# Nanobody substitutions against accessory Sec system protein Asp3

The target was accessory Sec system protein Asp3 from Lactobacillaceae, possibly a single domain of it.

Target sequence: MNFEIKWYQDNSDYFFYGSKVKFNHDKSVSFRNDIMSPGTSIVRWSSKLPFQSNRILMELPLLKRNQKYQLTVDSKSIPENKFFVLITFFDRFDNKVGMEVIKNSNQEFVYLEDAYNYQIELINKGARIIEFDKLVISDSVD

Starting nanobody, numbered sequentially along the chain: EVQLVESGGGLVQAGGSLRLSCVASGITVRFNSMAWYRQPPGNERDWVATIYARLTFYADSVKGRFTVSRDNAKNTLYLQMNSLEPEDTATYYCWDNDNQIWGQGTLVTVSS

Predicted starting complex, target first:
Amino acid sequence: MNFEIKWYQDNSDYFFYGSKVKFNHDKSVSFRNDIMSPGTSIVRWSSKLPFQSNRILMELPLLKRNQKYQLTVDSKSIPENKFFVLITFFDRFDNKVGMEVIKNSNQEFVYLEDAYNYQIELINKGARIIEFDKLVISDSVD
Amino acid sequence: EVQLVESGGGLVQAGGSLRLSCVASGITVRFNSMAWYRQPPGNERDWVATIYARLTFYADSVKGRFTVSRDNAKNTLYLQMNSLEPEDTATYYCWDNDNQIWGQGTLVTVSS
Repeated sequence: MNFEIKWYQDNSDYFFYGSKVKFNHDKSVSFRNDIMSPGTSIVRWSSKLPFQSNRILMELPLLKRNQKYQLTVDSKSIPENKFFVLITFFDRFDNKVGMEVIKNSNQEFVYLEDAYNYQIELINKGARIIEFDKLVISDSVD
Repeated sequence: EVQLVESGGGLVQAGGSLRLSCVASGITVRFNSMAWYRQPPGNERDWVATIYARLTFYADSVKGRFTVSRDNAKNTLYLQMNSLEPEDTATYYCWDNDNQIWGQGTLVTVSS
């Protein structure tokens, strides 16, 4: 599979305080925040679907437990390398059961055996500006 | 019902060390983005350090001198402060970014 994760104005949960966000014509996003501390979530996607709209856009794909996947990160920061991607896994009672830190633009992860849902976050690491295009989840090559 | 309680502040001479503690209740610190901030007298609250997903981040002014850590069994966040300088004098606050909750603060005074 090959699933593209985009940042949408209407669907994505993102940090507003002190933020200037531009949703570009090519569907990329320019995000600026000069006051956000490192470790703060910039934008979040969840595998749990909202049921409020007939045209619900799936934020994250359904993944198979214990399967390897590849995450590709198509995003840049100013200064360079001042963000990372975090995958958080939840059990069926919404308890956090694991985390995976993605530091590289292309990195493998395993969907945890105990996971029922997951979320993906873009985490500030000292960026003033983020130019975000997409994340891609694809099948991994063993 | 989330509460953060800092302790370990006090008076210390320049060059000395202190360890601050932040005991949390109503949350589990293991999975949250947890931070230390400080407010020098008469100034704005400044970011000091963050711990999230086993990663640590530090303000340039404290790199190499301060270490943030946590003890998941005690649900406690720590700030180890070494080589303290008078400029480190401030009220230090624990911050849970996930719940947007501050502690009450603990005062650190560094004398020359």

All structures and binding effects described here were predicted by computation, and none was measured in a laboratory.

## L55I and F57V

The first mutant changed two residues in the binder's CDR2. L55 had rested against target F84 and V101, and F57 against target P38, F84 and K125.

The mutant was predicted to bind worse than the starting design, which remained the incumbent. It could not be placed reliably on the target. Both new side chains were hydrophobic, but they branch close to the backbone and may have lacked the reach or shape to cover this patch.

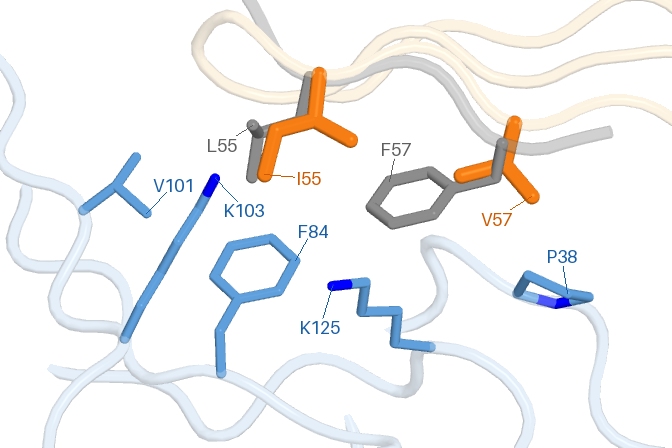
Binder substitutions L55I and F57V near target P38, F84, V101 and K125, with old side chains in gray, new ones in orange and target residues in blue. Dashes in these pictures mark polar contacts in a single prediction; only those that persist from model to model count as bonds in the text.

## A53V

Binder A53, also in CDR2, had set its methyl group against L86 on a target strand.

Valine was predicted to diminish binding and was dropped. The model settled on no dependable binding mode, so the cause was uncertain, but the space beside target L86 may have been too tight for a branched side chain.

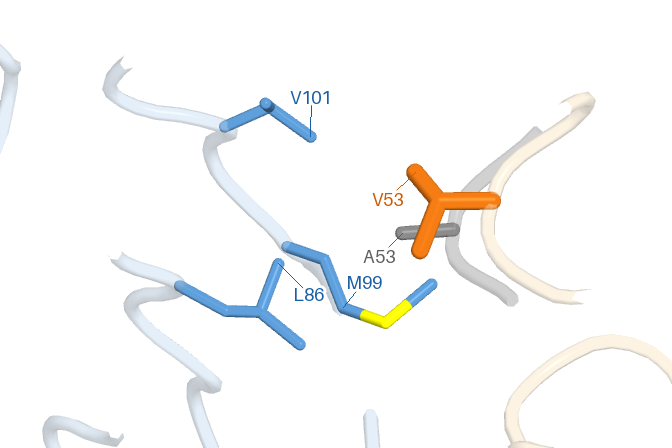
Binder A53V with target L86, M99 and V101.

## S33T

In the binder's CDR1, S33 had formed a hydrogen bond to the backbone of target G39.

This mutant underperformed the incumbent in silico, and its position on the target was uncertain. Threonine keeps the hydroxyl, so its extra methyl group may have crowded a close approach to the target backbone or turned the hydroxyl away.

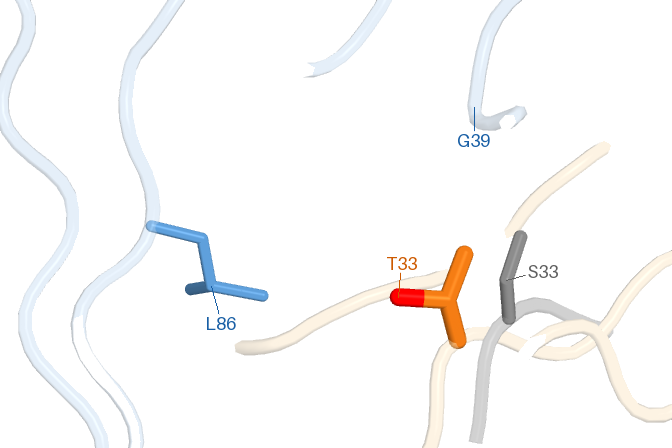
Binder S33T with target G39 and L86.

## S33Q and F57S

Here glutamine replaced binder S33, the hydrogen-bond partner of target G39, and serine replaced binder F57, which had covered target P38, F84 and K125.

Predicted affinity was far lower, and the starting design stayed in place. No trustworthy complex emerged. Glutamine may have been too long for the serine's site, while serine offered little of the ring's nonpolar surface. Either change could have caused the decline.

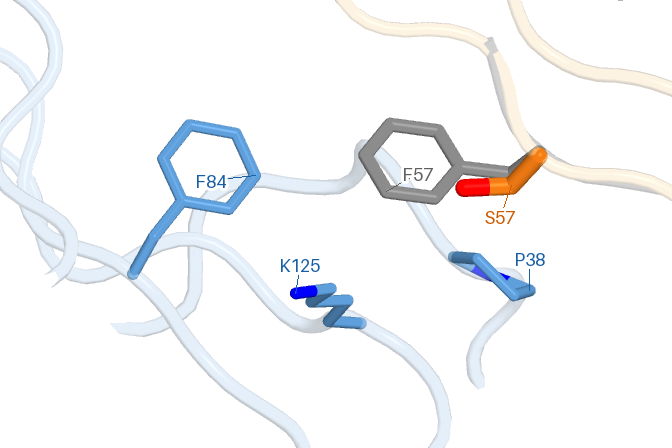
Binder F57S, laid onto the earlier design's pose, with target P38, F84 and K125.

## R54E and Q100K

Neither binder R54 in CDR2 nor binder Q100 in CDR3 had made a persistent contact with the target.

Together the substitutions were predicted to boost binding, and this mutant became the incumbent. E54 formed a salt bridge with target K103 and lay against target V101, while K100 made no lasting contact. Reversing the charge beside a target lysine was the likelier source of the gain, although neither substitution was tested alone.

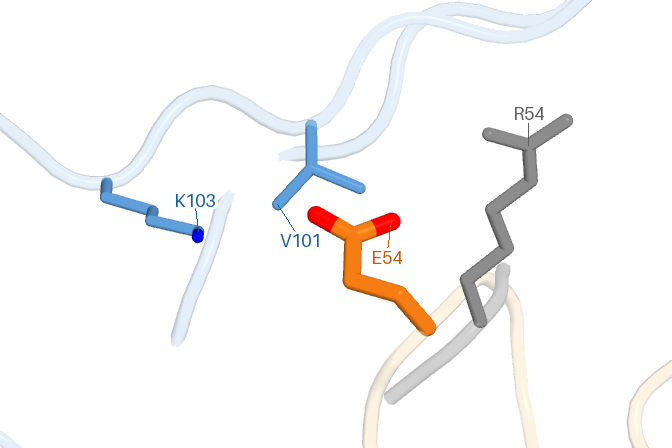
Binder R54E with target V101 and K103.

## S33D and Y52F

Binder S33 had bonded to the backbone of target G39. Binder Y52, in CDR2, had lain across target L86, M99 and I123 and formed a hydrogen bond with target E121.

The pair was predicted to bind far worse and was discarded. Its placement was too uncertain to read contacts from. Aspartate may have brought an unpaired charge against the target backbone, and phenylalanine lacks the hydroxyl that could bond to E121, but the two effects could not be separated.

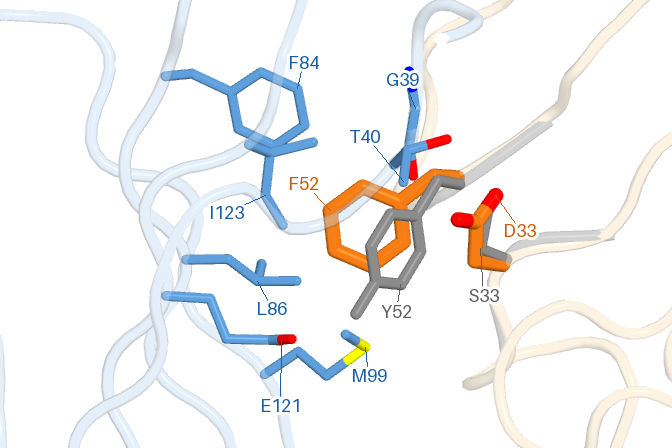
Binder S33D and Y52F, laid onto the earlier design's pose, with target G39, L86, M99, E121 and I123.

## Y52Q and A53N

This mutant put amides at neighboring CDR2 positions. Binder Y52 had contacted target L86, M99, I123 and E121, while binder A53 only grazed target L86 and V101 in the incumbent.

It underperformed in silico by a wide margin, with no reliable binding mode, and was set aside. The target's strands are mostly hydrophobic here, so polar amides probably gained little in exchange for shedding water. Asparagine may also have been too large for position 53.

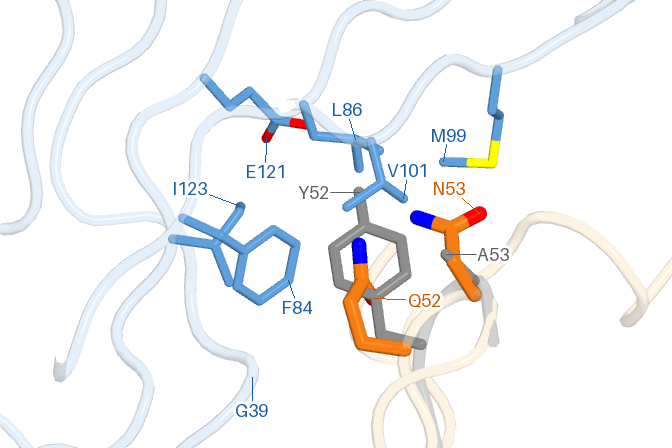
Binder Y52Q and A53N, laid onto the earlier design's pose, with target F84, L86, M99, V101, E121 and I123.

## T50M and N97S

Binder T50 in CDR2 had made a hydrogen bond to the backbone of target P38. Binder N97 in CDR3 had only brushed target T40.

Predicted affinity was lower, so the incumbent was kept. M50 leaned on target G39 without the hydrogen bond, and S97 had no regular partner. Elsewhere, binder F31 lost its contact with target G98, binder W47 with target S37, and binder F57 with target P38. These scattered losses suggested that the bulkier methionine had nudged the binder out of position, though N97S may have contributed.

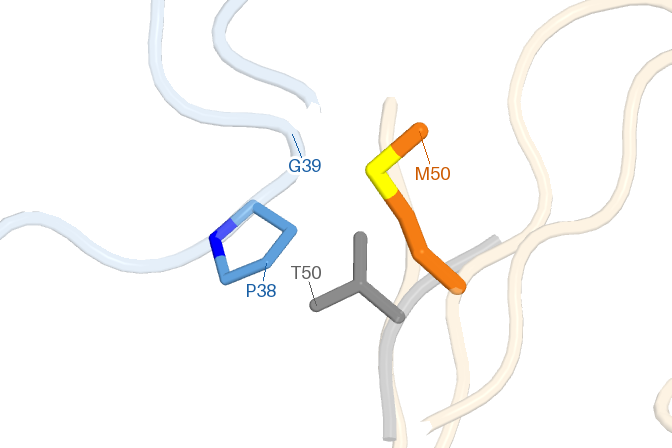
Binder T50M with target P38 and G39.

## E54R and F57Q

Arginine returned to binder position 54, where glutamate had paired with target K103 and touched target V101. Glutamine replaced binder F57, which lay over target P38, G39, F84 and K125.

These substitutions were predicted to diminish binding sharply, and neither was retained. The complex could not be modelled with confidence. A positive charge beside K103 and the loss of the ring over P38 were both plausible causes.

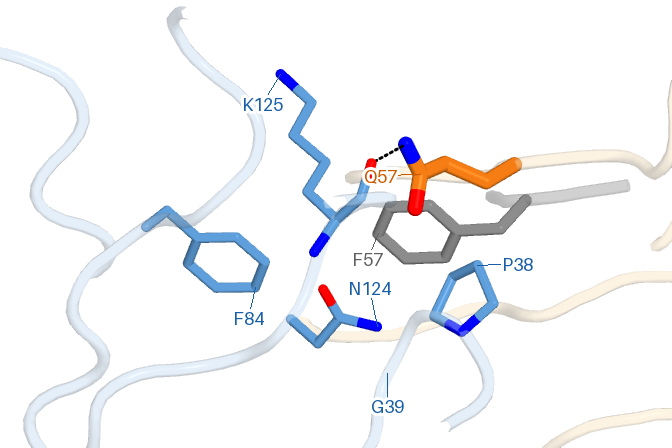
Binder F57Q with target P38, G39, F84 and K125.

## F31Y and Y52L

Binder F31 in CDR1 had stretched along target K96, V97, G98 and M99, with a backbone hydrogen bond to K96. Binder Y52 had covered target L86, M99 and I123 and bonded to target E121.

The mutant outperformed the incumbent in silico and replaced it, carrying E54 and K100 forward. Y31 kept the phenylalanine's contacts and added a hydrogen bond to the backbone of target V97. L52 gave up target M99 and E121 and nestled against target F84, L86 and I123. Either the added bond or leucine's fit among hydrophobic side chains could have explained the gain. The bond to E121 was evidently dispensable in this combination.

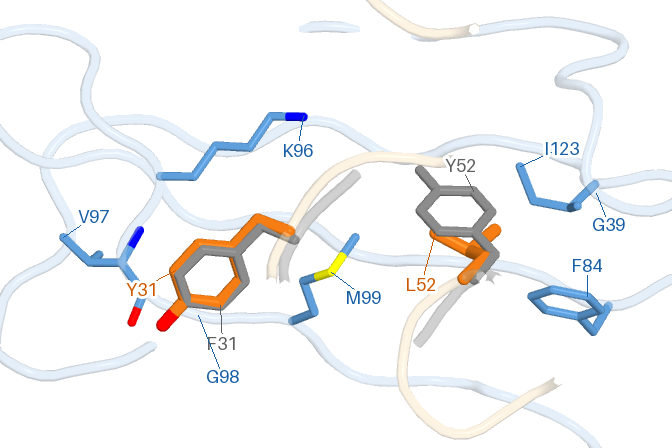
Binder F31Y and Y52L with target F84, K96, V97, G98, M99 and I123.

## L55F

In the new incumbent, binder L55 had rested on target F84 and K103.

Predicted affinity was higher with phenylalanine, and this mutant became the incumbent. F55 kept both contacts and also reached target V101 and K125, while binder L52 gained a contact with target G39. Hydrogen bonds from binder Y37 to target S37 and from binder T50 to the backbone of target P38 disappeared. Broader coverage of the hydrophobic patch, probably including the carbon chains of the lysines, appeared to outweigh those losses.

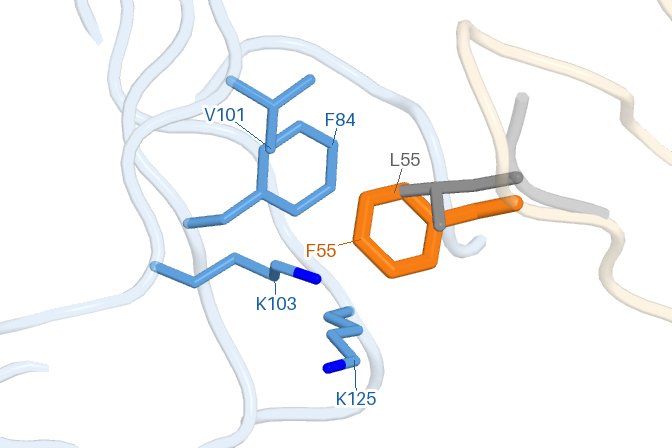
Binder L55F with target F84, V101, K103 and K125.

## F55H and F57Y

Two CDR2 rings were exchanged for more polar ones. Binder F55 had spanned target F84, V101, K103 and K125, and binder F57 had covered target P38, G39 and K125.

The mutant was predicted to bind far worse and was not kept. H55 made only glancing contact with F84 and V101, whereas Y57 touched the same residues as its predecessor. This pointed to the smaller, more polar histidine as the main problem, though a cost from the tyrosine hydroxyl could not be excluded.

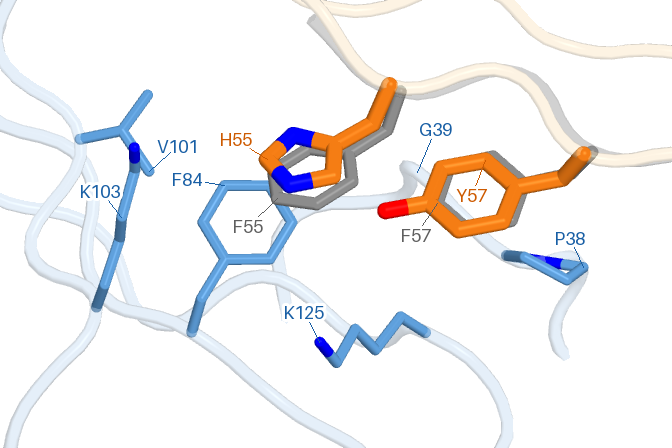
Binder F55H and F57Y with target P38, G39, F84, V101, K103 and K125.

## Y31H and E54G

Binder Y31 had lain along target K96 through M99, with hydrogen bonds to K96 and V97. Binder E54 had held the salt bridge to target K103.

Predicted affinity was much lower, leaving the incumbent unchanged. H31 touched only K96 and V97 and made neither hydrogen bond. G54 had no stable contact, and binder L52 slipped off target F84. Both sites had lost interactions, so each substitution probably contributed.

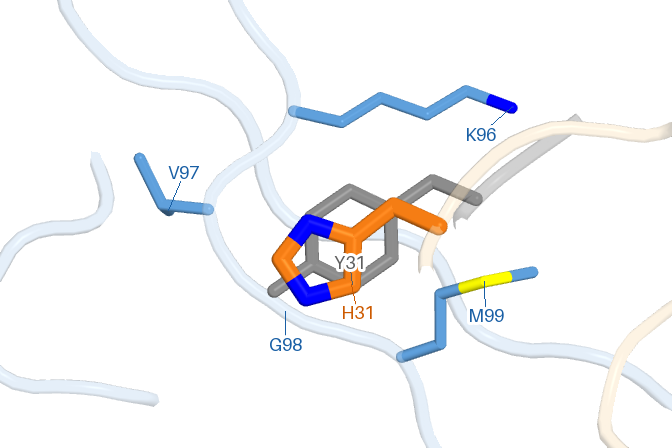
Binder Y31H with target K96, V97, G98 and M99.

## Y31I

Isoleucine alone replaced binder Y31, whose ring had covered target K96, V97, G98 and M99.

The substitution was predicted to diminish binding greatly and was rejected. I31 touched only K96 and M99, without either hydrogen bond. In CDR2, binder L52 lost target G39 and F84, and binder F55 lost target K103. Hydrophobicity alone seemed insufficient: a broad, flat ring probably lay better over G98, which has no side chain, and helped seat the rest of the binder.

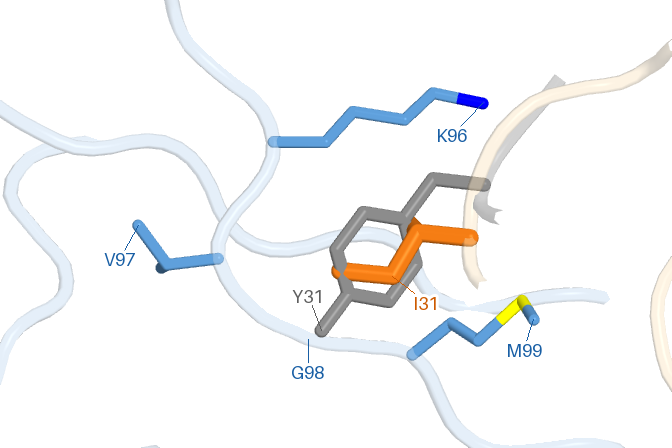
Binder Y31I with target K96, V97, G98 and M99.

## E54N

This mutant put a neutral amide in place of binder E54, the salt-bridge partner of target K103.

It underperformed in silico, and glutamate was retained. N54 made no salt bridge and only skimmed target V101. As a single substitution, it supported the inference that glutamate's charge and reach had driven the earlier gain from R54E and Q100K.

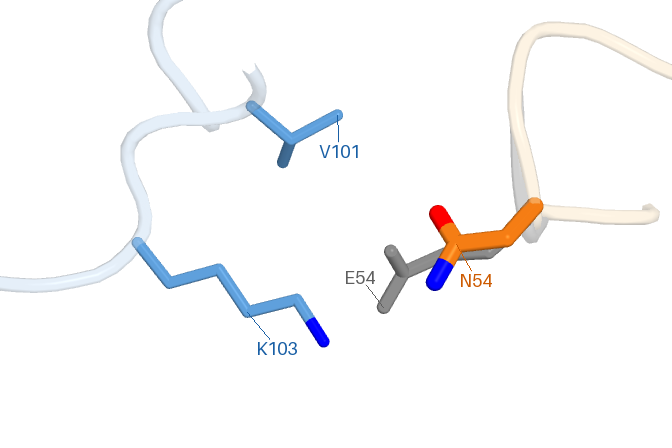
Binder E54N with target V101 and K103.

## Y31E and N97S

Glutamate replaced binder Y31, which had run along target K96 to M99. Serine replaced binder N97, which had only light contact with target G39 and T40.

The mutant was predicted to bind much worse and was discarded. No dependable complex was obtained. Given how little N97 touched, losing the ring at position 31 was the likelier cause, even with target K96 nearby to attract an acid.

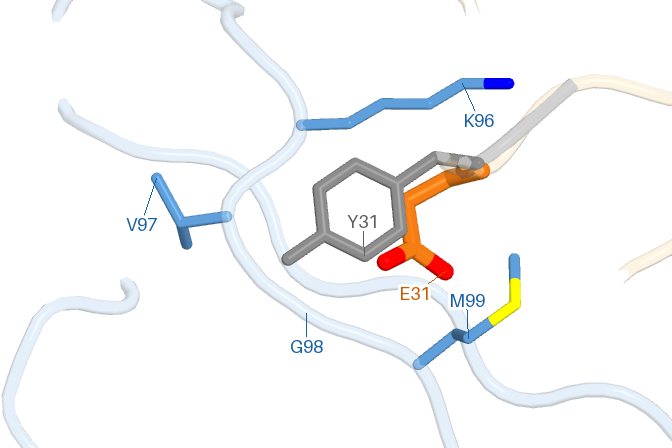
Binder Y31E, laid onto the earlier design's pose, with target K96, V97, G98 and M99.

## Y31D

Aspartate alone replaced binder Y31, which had covered target K96 through M99 and formed hydrogen bonds with K96 and V97.

Predicted affinity was far lower, and the incumbent stood. D31 kept the backbone hydrogen bond to K96 and still rested against it, but formed no salt bridge and lost V97, G98 and M99. Covering the strand apparently mattered more here than offering an opposite charge.

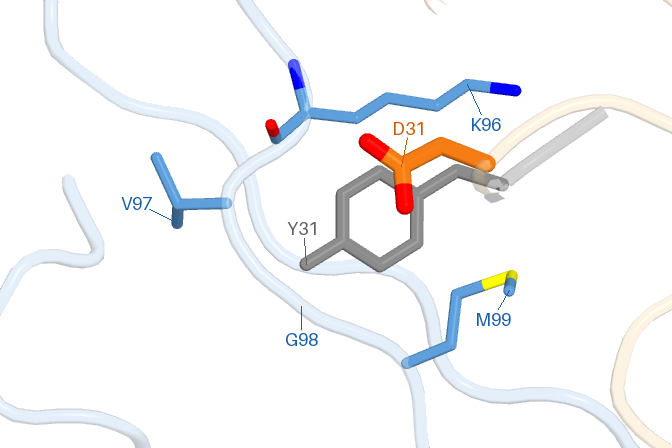
Binder Y31D with target K96, V97, G98 and M99.

## The final design and what the target favors

The best design was the incumbent established by L55F, carrying F31Y, Y52L, R54E, L55F and Q100K. It was predicted to bind far better than the starting nanobody, and its interface was modelled with confidence.

Final sequence: EVQLVESGGGLVQAGGSLRLSCVASGITVRYNSMAWYRQPPGNERDWVATILAEFTFYADSVKGRFTVSRDNAKNTLYLQMNSLEPEDTATYYCWDNDNKIWGQGTLVTVSS

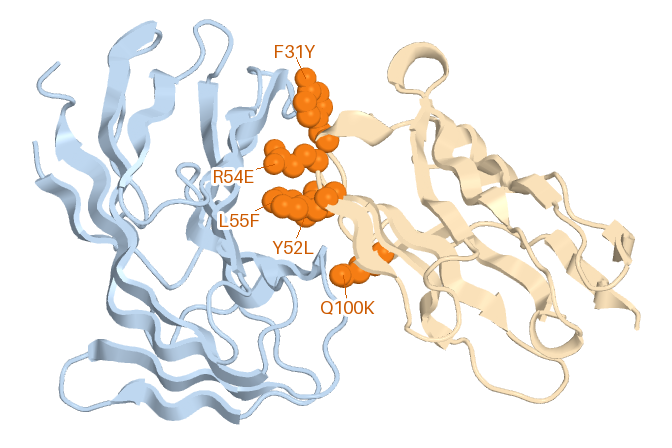
The whole final complex, with the target in pale blue, the binder in pale orange and side chains that differ from the start as orange spheres.

The predictions favored a large aromatic ring at binder position 31, lying along target K96 to M99, with tyrosine adding a bond to the strand's backbone. In CDR2 they favored hydrophobic side chains: L52 against target F84, L86 and I123, F55 over target F84 and V101 and the adjacent lysines, and F57 on target P38, G39 and K125. The case for F57 was less direct, since it was only changed alongside other residues.

At binder position 54, the predictions favored glutamate to pair with target K103. Small residues were preferred at the seemingly tight positions 33, where serine bonded to the backbone of target G39, and 53. Binder N32 and D98 engaged target K96 and binder W47 rested on target S37 and P38, but none of the three was varied. K100 had no demonstrated role.

The predictions argued against aliphatic, acidic or smaller ring side chains at position 31, added bulk at 33 or 53, and loss of the negative charge at 54. On the evidence of paired substitutions, they also disfavored methionine at 50 and polar replacements for the hydrophobic residues at 52, 55 and 57.